Researcher: The target is an HdeA/HdeB family protein from Rivihabitans pingtungensis.

Target sequence: MNVRLCAPLLAALSLSPLALADTPAQRCQDLLESGMRMAGWEQHCQFNAGVAPALRAAYMQAGCPGIIKDDTVDRTVRQLDAELNGQIQRAGSEAAFCTAVRPAYEDIVGAMPRGR

Starting minibinder sequence: DEKAREMIAYLRDSHARMVRIADALEASGGRGLDLDEARRQYQAVRGYLARKIGFFGDLVEDPELKAALRRESRALRTALARVADLLERYRRQ

Folding the sequences together gives this model.
């Protein structure tokens, strides 16, 4: 077994490892939260590696629109907006926040599955 | 596509609300308005555009609905920029 090949795939699955081990609803919520968080980072920081689109594809492939109710989506939007606004405030500016999270974003990009 | 129509409706309502806020700010010079409430509404609309539209918007398959979503998003971004500029202008007063 090639450890280098397995490690990137396992790290990419770490974006939603508990969802894969738990109920479909928990997996879908993790994909929603991760996807919306990345959409926010990509929009606010102009990151463009396609993490949110990839998580959206996984969300669709898992059948999540039939599992996650609209009220839950709207609540998640509000929760993640509050999270981001607090993070920007603690960093002192949007630019400072984006600088601080870029390494984590790049780690996520490096861990994304590339194969089908 | 029911979710796409809901998102478009929110964008249209938010666009109208941001235009009304911007118009009121210009007309009053920022006086007699609750600037903190205007900023809160601006931030909520901006967050919705970034997260919900940013995450789900490309899933809209119907060409007409996709075009409408993109058009309303563009209009809303323009109105948001106007509100942001006006809020900054009057914060210093």

Modeller: All structures and binding outcomes discussed here come from a prediction model and are not measurements.

Researcher: What does Q43M+R46I do to the starting binder?

Modeller: Predicted affinity decreases, so the starting design remains the incumbent. Both substitutions replace polar side chains on binder helix 2 with hydrophobic ones. Neither design can be placed reliably on the target, so contacts cannot explain the difference.

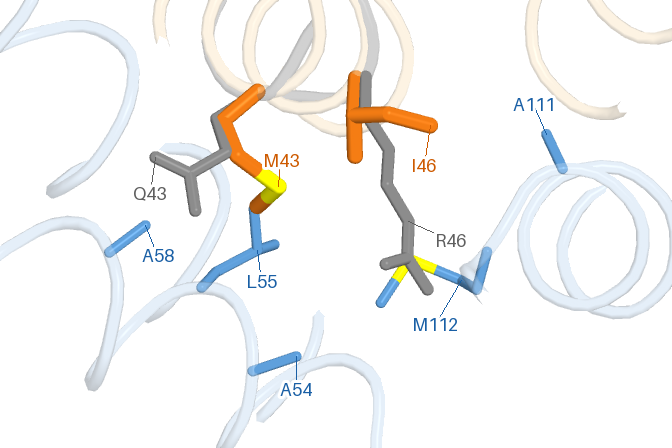
Q43M+R46I near target L55, A111 and M112, with the old binder laid onto the new pose; old side chains are gray, new ones orange and target residues blue. Here and below, any dashes link polar atoms that lie close in one sampled model; a bond that most other predictions lack is treated as absent in the text.

Researcher: What about R51H, on the same helix?

Modeller: Predicted affinity increases greatly, and this candidate becomes the incumbent. The binder now has a well-defined position, with H51 against target M36, L80, D81 and L84. That patch is mostly hydrophobic, so it probably suits a compact, largely neutral ring better than a long, charged arginine.

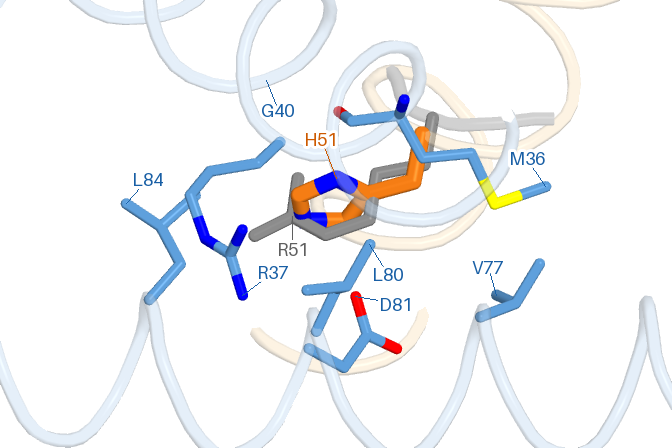
R51H with target M36, L80, D81 and L84.

Researcher: With H51 in place, how does F56Y fare?

Modeller: Predicted affinity is about the same, and the incumbent stays. Either ring at this helix 2 position rests against target L32, M36, Y59 and V73. Tyrosine adds a hydrogen bond to target Y59, and the backbone of binder G54 gains one to target R56. These bonds may only repay the cost of taking polar groups out of water.

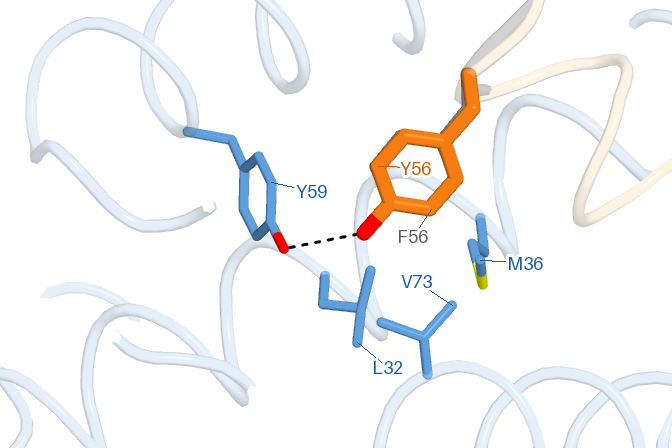
F56Y with target L32, M36, Y59 and V73.

Researcher: And E6K+F56M+D58P?

Modeller: The predicted effect is positive, and all three are carried forward. On helix 2, binder P58 lies against target R56, replacing the aspartate's salt bridge, while the binder's G54 backbone gains a hydrogen bond to that arginine. Binder M56 keeps only target M36 from the phenylalanine's partners. Position 6, on helix 1, has no lasting contact before or after. Proline may favor a useful local backbone shape, but no substitution can be credited individually.

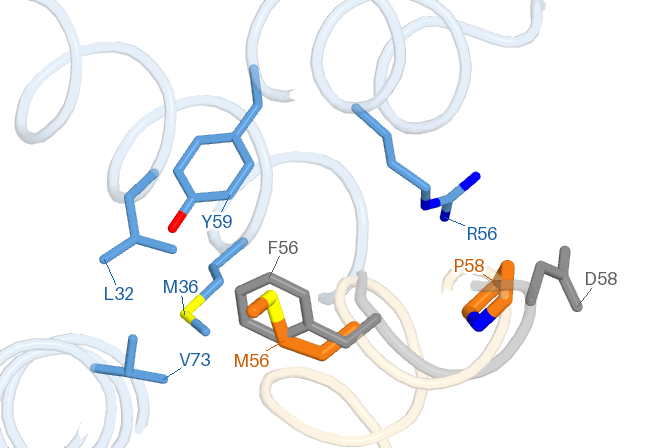
F56M+D58P with target L32, M36, R56, Y59 and V73.

Researcher: What happens with L49F+M56F+K66R?

Modeller: Predicted affinity decreases, and the candidate is dropped. On helix 2, F49 leans on target Q43, which leucine only grazes, and F56 regains target L32, Y59 and V73. Binder position 66, on helix 3, makes no persistent contact either way, while binder K3 loses its packing against target D70. Added aromatic contact does not guarantee a gain, though the source of the loss is unclear.

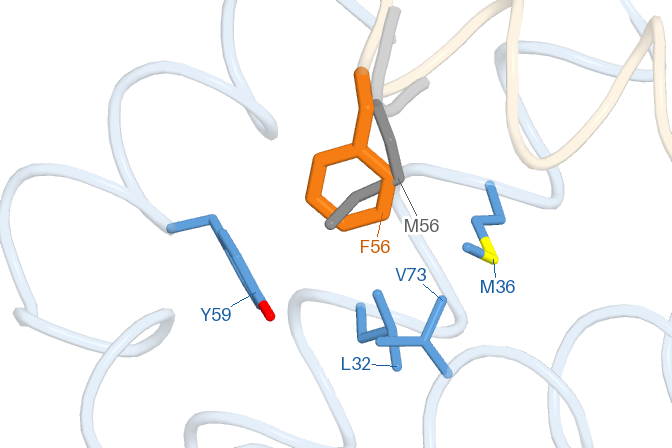
M56F with target L32, M36, Y59 and V73.

Researcher: How does Y48I+F55I+L59I compare with the incumbent?

Modeller: The predicted effect is strongly negative, with no dependable binding arrangement left. In the incumbent's helix 2, F55 nestles among target L32, G35, M36, L55, R56 and Y59, and its backbone hydrogen-bonds to that R56. Binder L59 meets target R56 and M60, while Y48 merely brushes target V77. Branched isoleucine may fill the ring's broad site poorly, although the other substitutions could contribute.

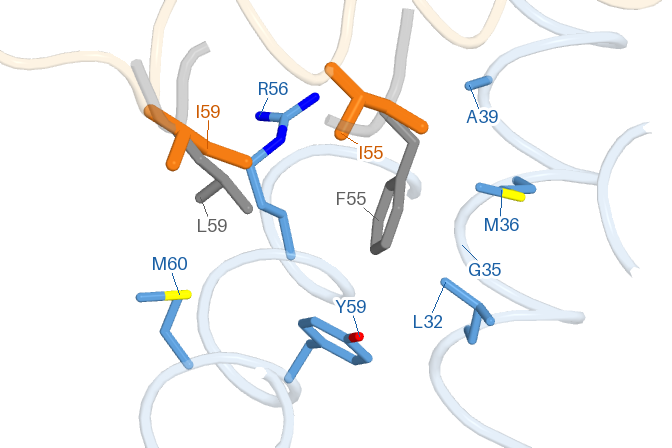
F55I+L59I laid onto the earlier pose, with target L32, M36, R56, Y59 and M60.

Researcher: What comes of A44S+A50I+H51R?

Modeller: These helix 2 substitutions decrease predicted affinity and are not kept. Binder position 44 still just skims target D81, and I50 extends from target Q43 to H44. Binder R51 retains target M36, L80 and L84, adds V77, hydrogen-bonds to the L80 backbone and forms a salt bridge with D81.

Elsewhere, binder K52 takes over the salt bridge to target D70 from K3, binder M56 reaches target Y59, and binder Q43 leaves target N85. The result fits the earlier preference for histidine over arginine, without isolating it.

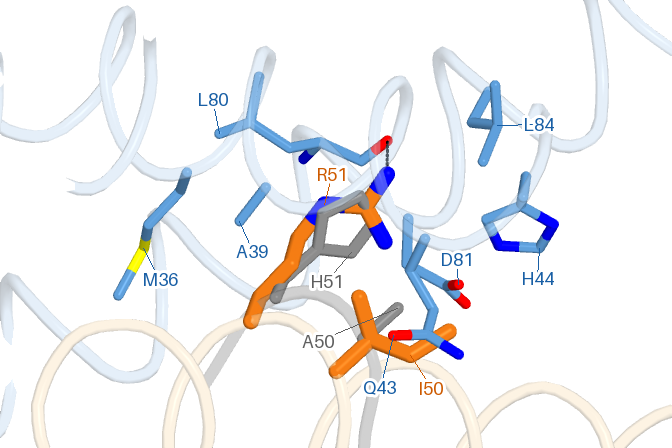
A50I+H51R with target M36, Q43, H44, L80 and D81.

Researcher: What about Q43E+V83F?

Modeller: Predicted affinity decreases sharply, and the binder's placement becomes uncertain. In the incumbent, Q43 on helix 2 touches target N85, whereas V83 on helix 3 has no regular target partner. Glutamate might be repelled by nearby target E94, or the bulky phenylalanine might disturb the binder's own fold.

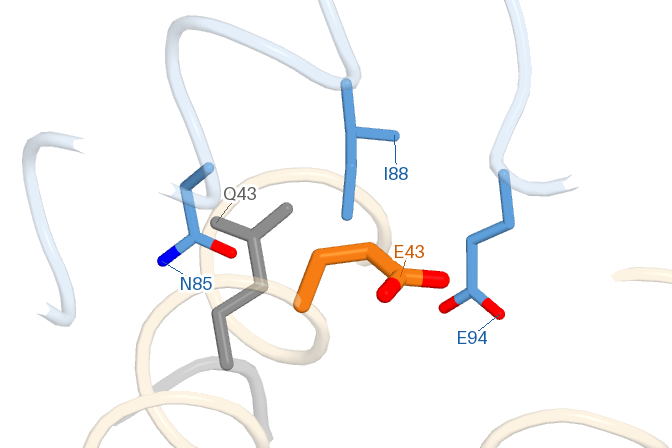
Q43E laid onto the earlier pose, with target N85, I88 and E94.

Researcher: And K3D+K52Y+F55M?

Modeller: The predicted effect is large and negative, and no trustworthy complex emerges. The incumbent's K3, on helix 1, forms a salt bridge with target D70. Its K52, on helix 2, forms one with target D74 while lying along V73 and V77. Removing both positive charges and adding a negative one plausibly mismatches this acidic stretch. Methionine also lacks the flat ring of binder F55, so the causes cannot be separated.

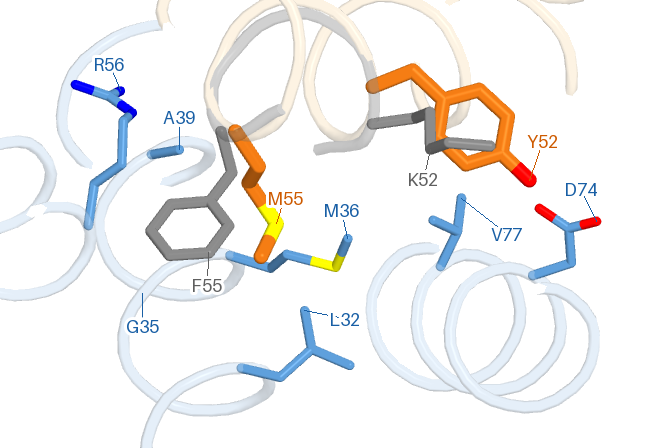
K52Y+F55M laid onto the earlier pose, with target L32, M36, R56, D74 and V77.

Researcher: How does K3R+F55A+L59A do?

Modeller: Predicted affinity decreases steeply, leaving no reliable fit to inspect. Arginine preserves the charge that binder K3 offers target D70. The alanines, however, remove most of the hydrophobic bulk that binder F55 and L59 set against the target around M36, R56 and M60. Lost packing seems the likelier cause.

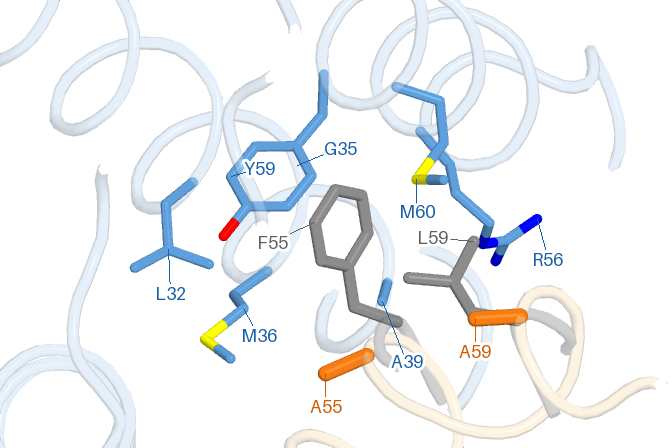
F55A+L59A laid onto the earlier pose, with target L32, M36, R56, Y59 and M60.

Researcher: What does F55D+L59I give?

Modeller: A strongly negative predicted effect, again without a settled binding position. Aspartate could in principle pair with target R56, but it would also put a charge where binder F55 covers target L32, M36 and L55, which is probably costly. Every candidate that replaces F55 fares much worse, though each carries other substitutions, here the reshaping of binder L59 beside target M60.

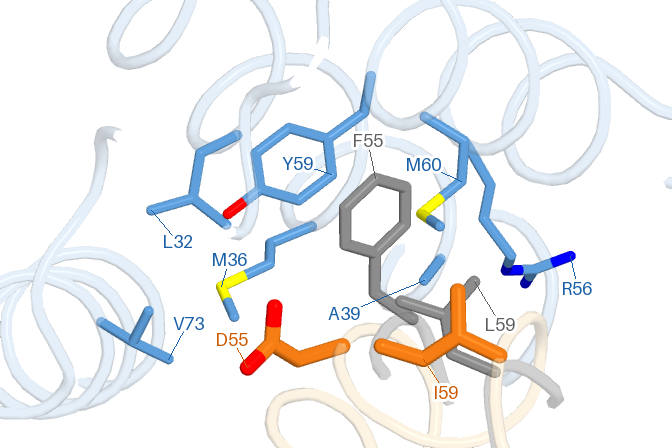
F55D+L59I laid onto the earlier pose, with target L32, M36, R56 and M60.

Researcher: What about R46F alone?

Modeller: Predicted affinity decreases greatly, so arginine stays. Binder R46, on helix 2, rests against target H44, hydrogen-bonds to it and forms a salt bridge with target E94. Phenylalanine can make neither polar interaction. The binder shifts, with F46 meeting target L55, I108, A111 and M112, and binder H51 losing target M36. This suggests that arginine helps hold the helix in position.

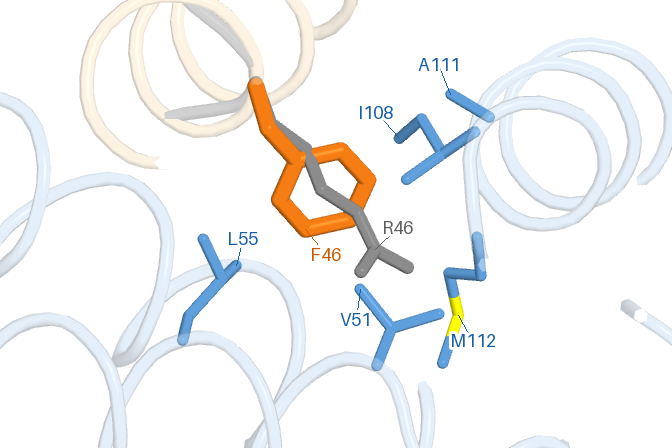
R46F with the old binder laid onto the new pose, near target L55, I108, A111 and M112.

Researcher: How does Y48K+H51R turn out?

Modeller: The predicted effect is heavily negative, and the candidate cannot be placed with confidence. It replaces binder Y48, which lightly touches target V77, and H51, which covers the patch around target M36 and L80. Long, positive side chains a helical turn apart may suit that largely hydrophobic surface poorly. Arginine is again suspect, but lysine could share the blame.

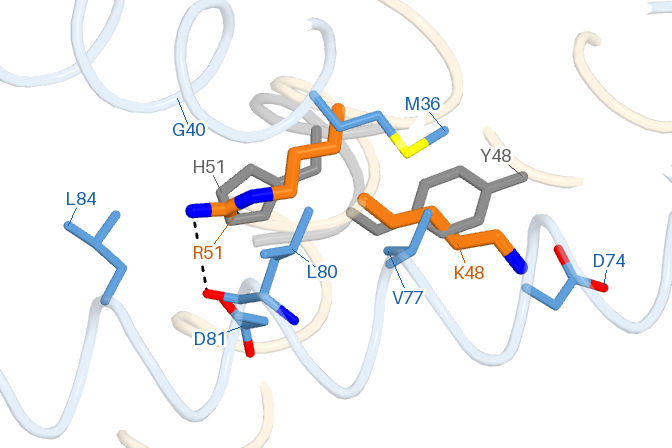
Y48K+H51R with target M36, D74, V77, L80 and D81.

Researcher: And K52R?

Modeller: The predicted effect is roughly neutral, so lysine is retained. Arginine keeps the contacts with target V73, V77 and D74 and adds a salt bridge to D70. Binder K6 also pairs with target D70 and D74, while binder K3 loses its bridge to D70. These acidic residues seem to accept different positive partners with little net change.

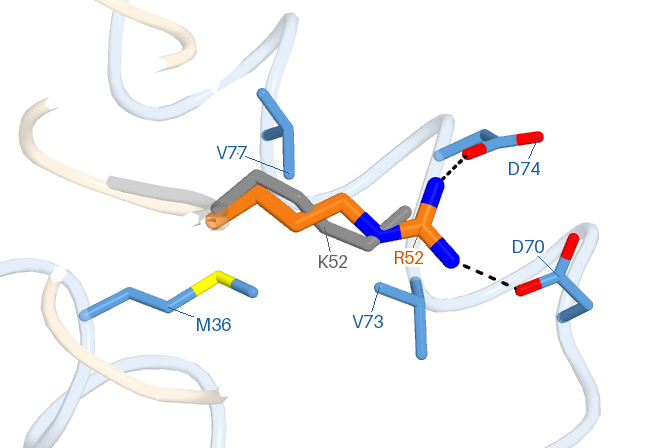
K52R with target D70, V73, D74 and V77.

Researcher: What happens with A50S+H51I?

Modeller: Predicted affinity increases, making this the new incumbent. On helix 2, S50 keeps alanine's contact with target Q43 and adds a hydrogen bond to target H44. Binder I51 still meets target M36, L80 and D81, but trades L84 for V77. A small hydroxyl at the polar edge and a hydrophobic side chain on the nonpolar patch both make chemical sense, and either or both may account for the gain.

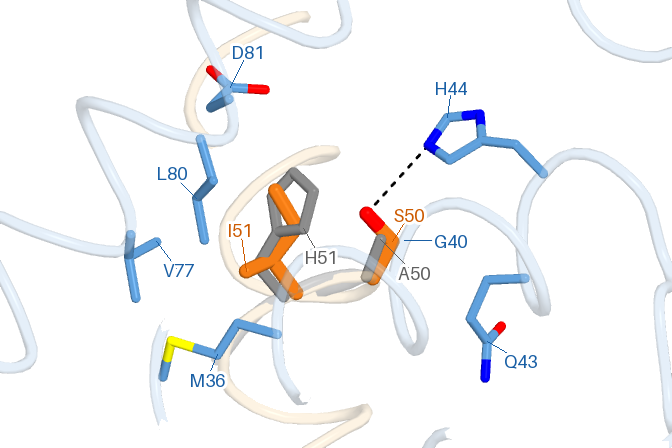
A50S+H51I with target M36, Q43, H44, V77 and L80.

Researcher: What does L59M do?

Modeller: Its predicted effect is positive, and it is kept. Binder M59, on helix 2, preserves leucine's contacts with target R56 and M60 and also reaches target Y59. The longer, flexible side chain probably follows this surface more closely while remaining hydrophobic.

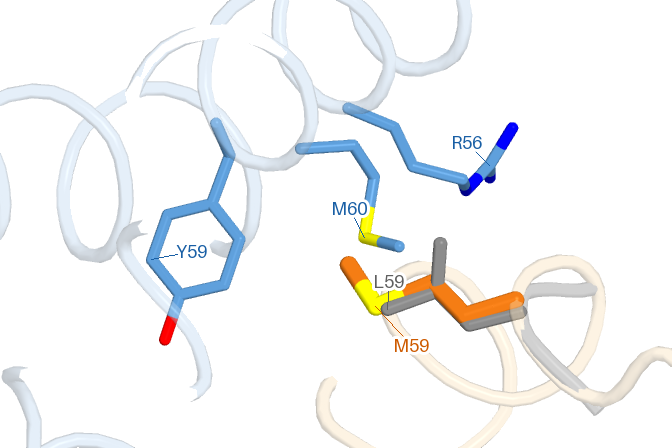
L59M with target R56, Y59 and M60.

Researcher: Which design is best overall?

Modeller: The incumbent, carrying E6K+A50S+R51I+F56M+D58P+L59M relative to the start. Its predicted affinity is far higher, and its interface is modelled with confidence.

Final sequence: DEKARKMIAYLRDSHARMVRIADALEASGGRGLDLDEARRQYQAVRGYLSIKIGFMGPMVEDPELKAALRRESRALRTALARVADLLERYRRQ

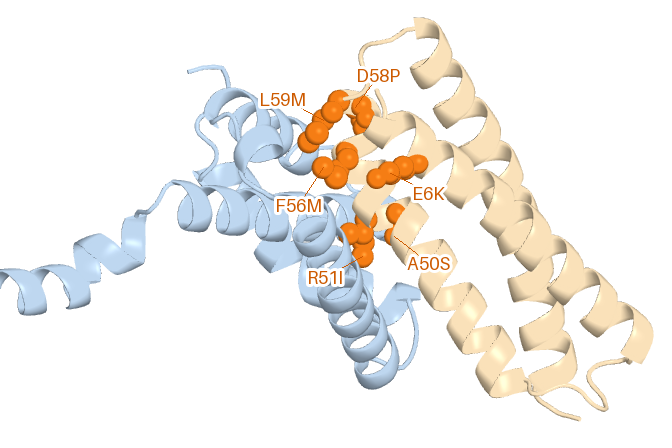
The whole final complex, with the target pale blue, the binder pale orange and side chains that differ from the start as orange spheres.

Researcher: What does this target want from a binder?

Modeller: The predictions favor a hydrophobic face on helix 2 with polar partners around it. At its center, aromatic F55 sits among target L32, M36, L55 and Y59. Beside it, they favor methionine at binder position 59 and a compact histidine or isoleucine at 51. Binder M56, P58 and S50 belong to favorable combinations, and the binder backbone at G54 and F55 hydrogen-bonds to target R56.

Around the edge, the favored design has R46 for target H44, N85 and E94, neutral Q43 beside target N85, and positive side chains at binder positions 3 and 52 for target D70 and D74.

The clearest things to avoid are phenylalanine at binder position 46 and arginine at 51. Combined substitutions also argue, less directly, against replacing F55 or putting acidic residues at 3 or 43. Extra hydrogen bonds or salt bridges alone do not reliably increase predicted affinity.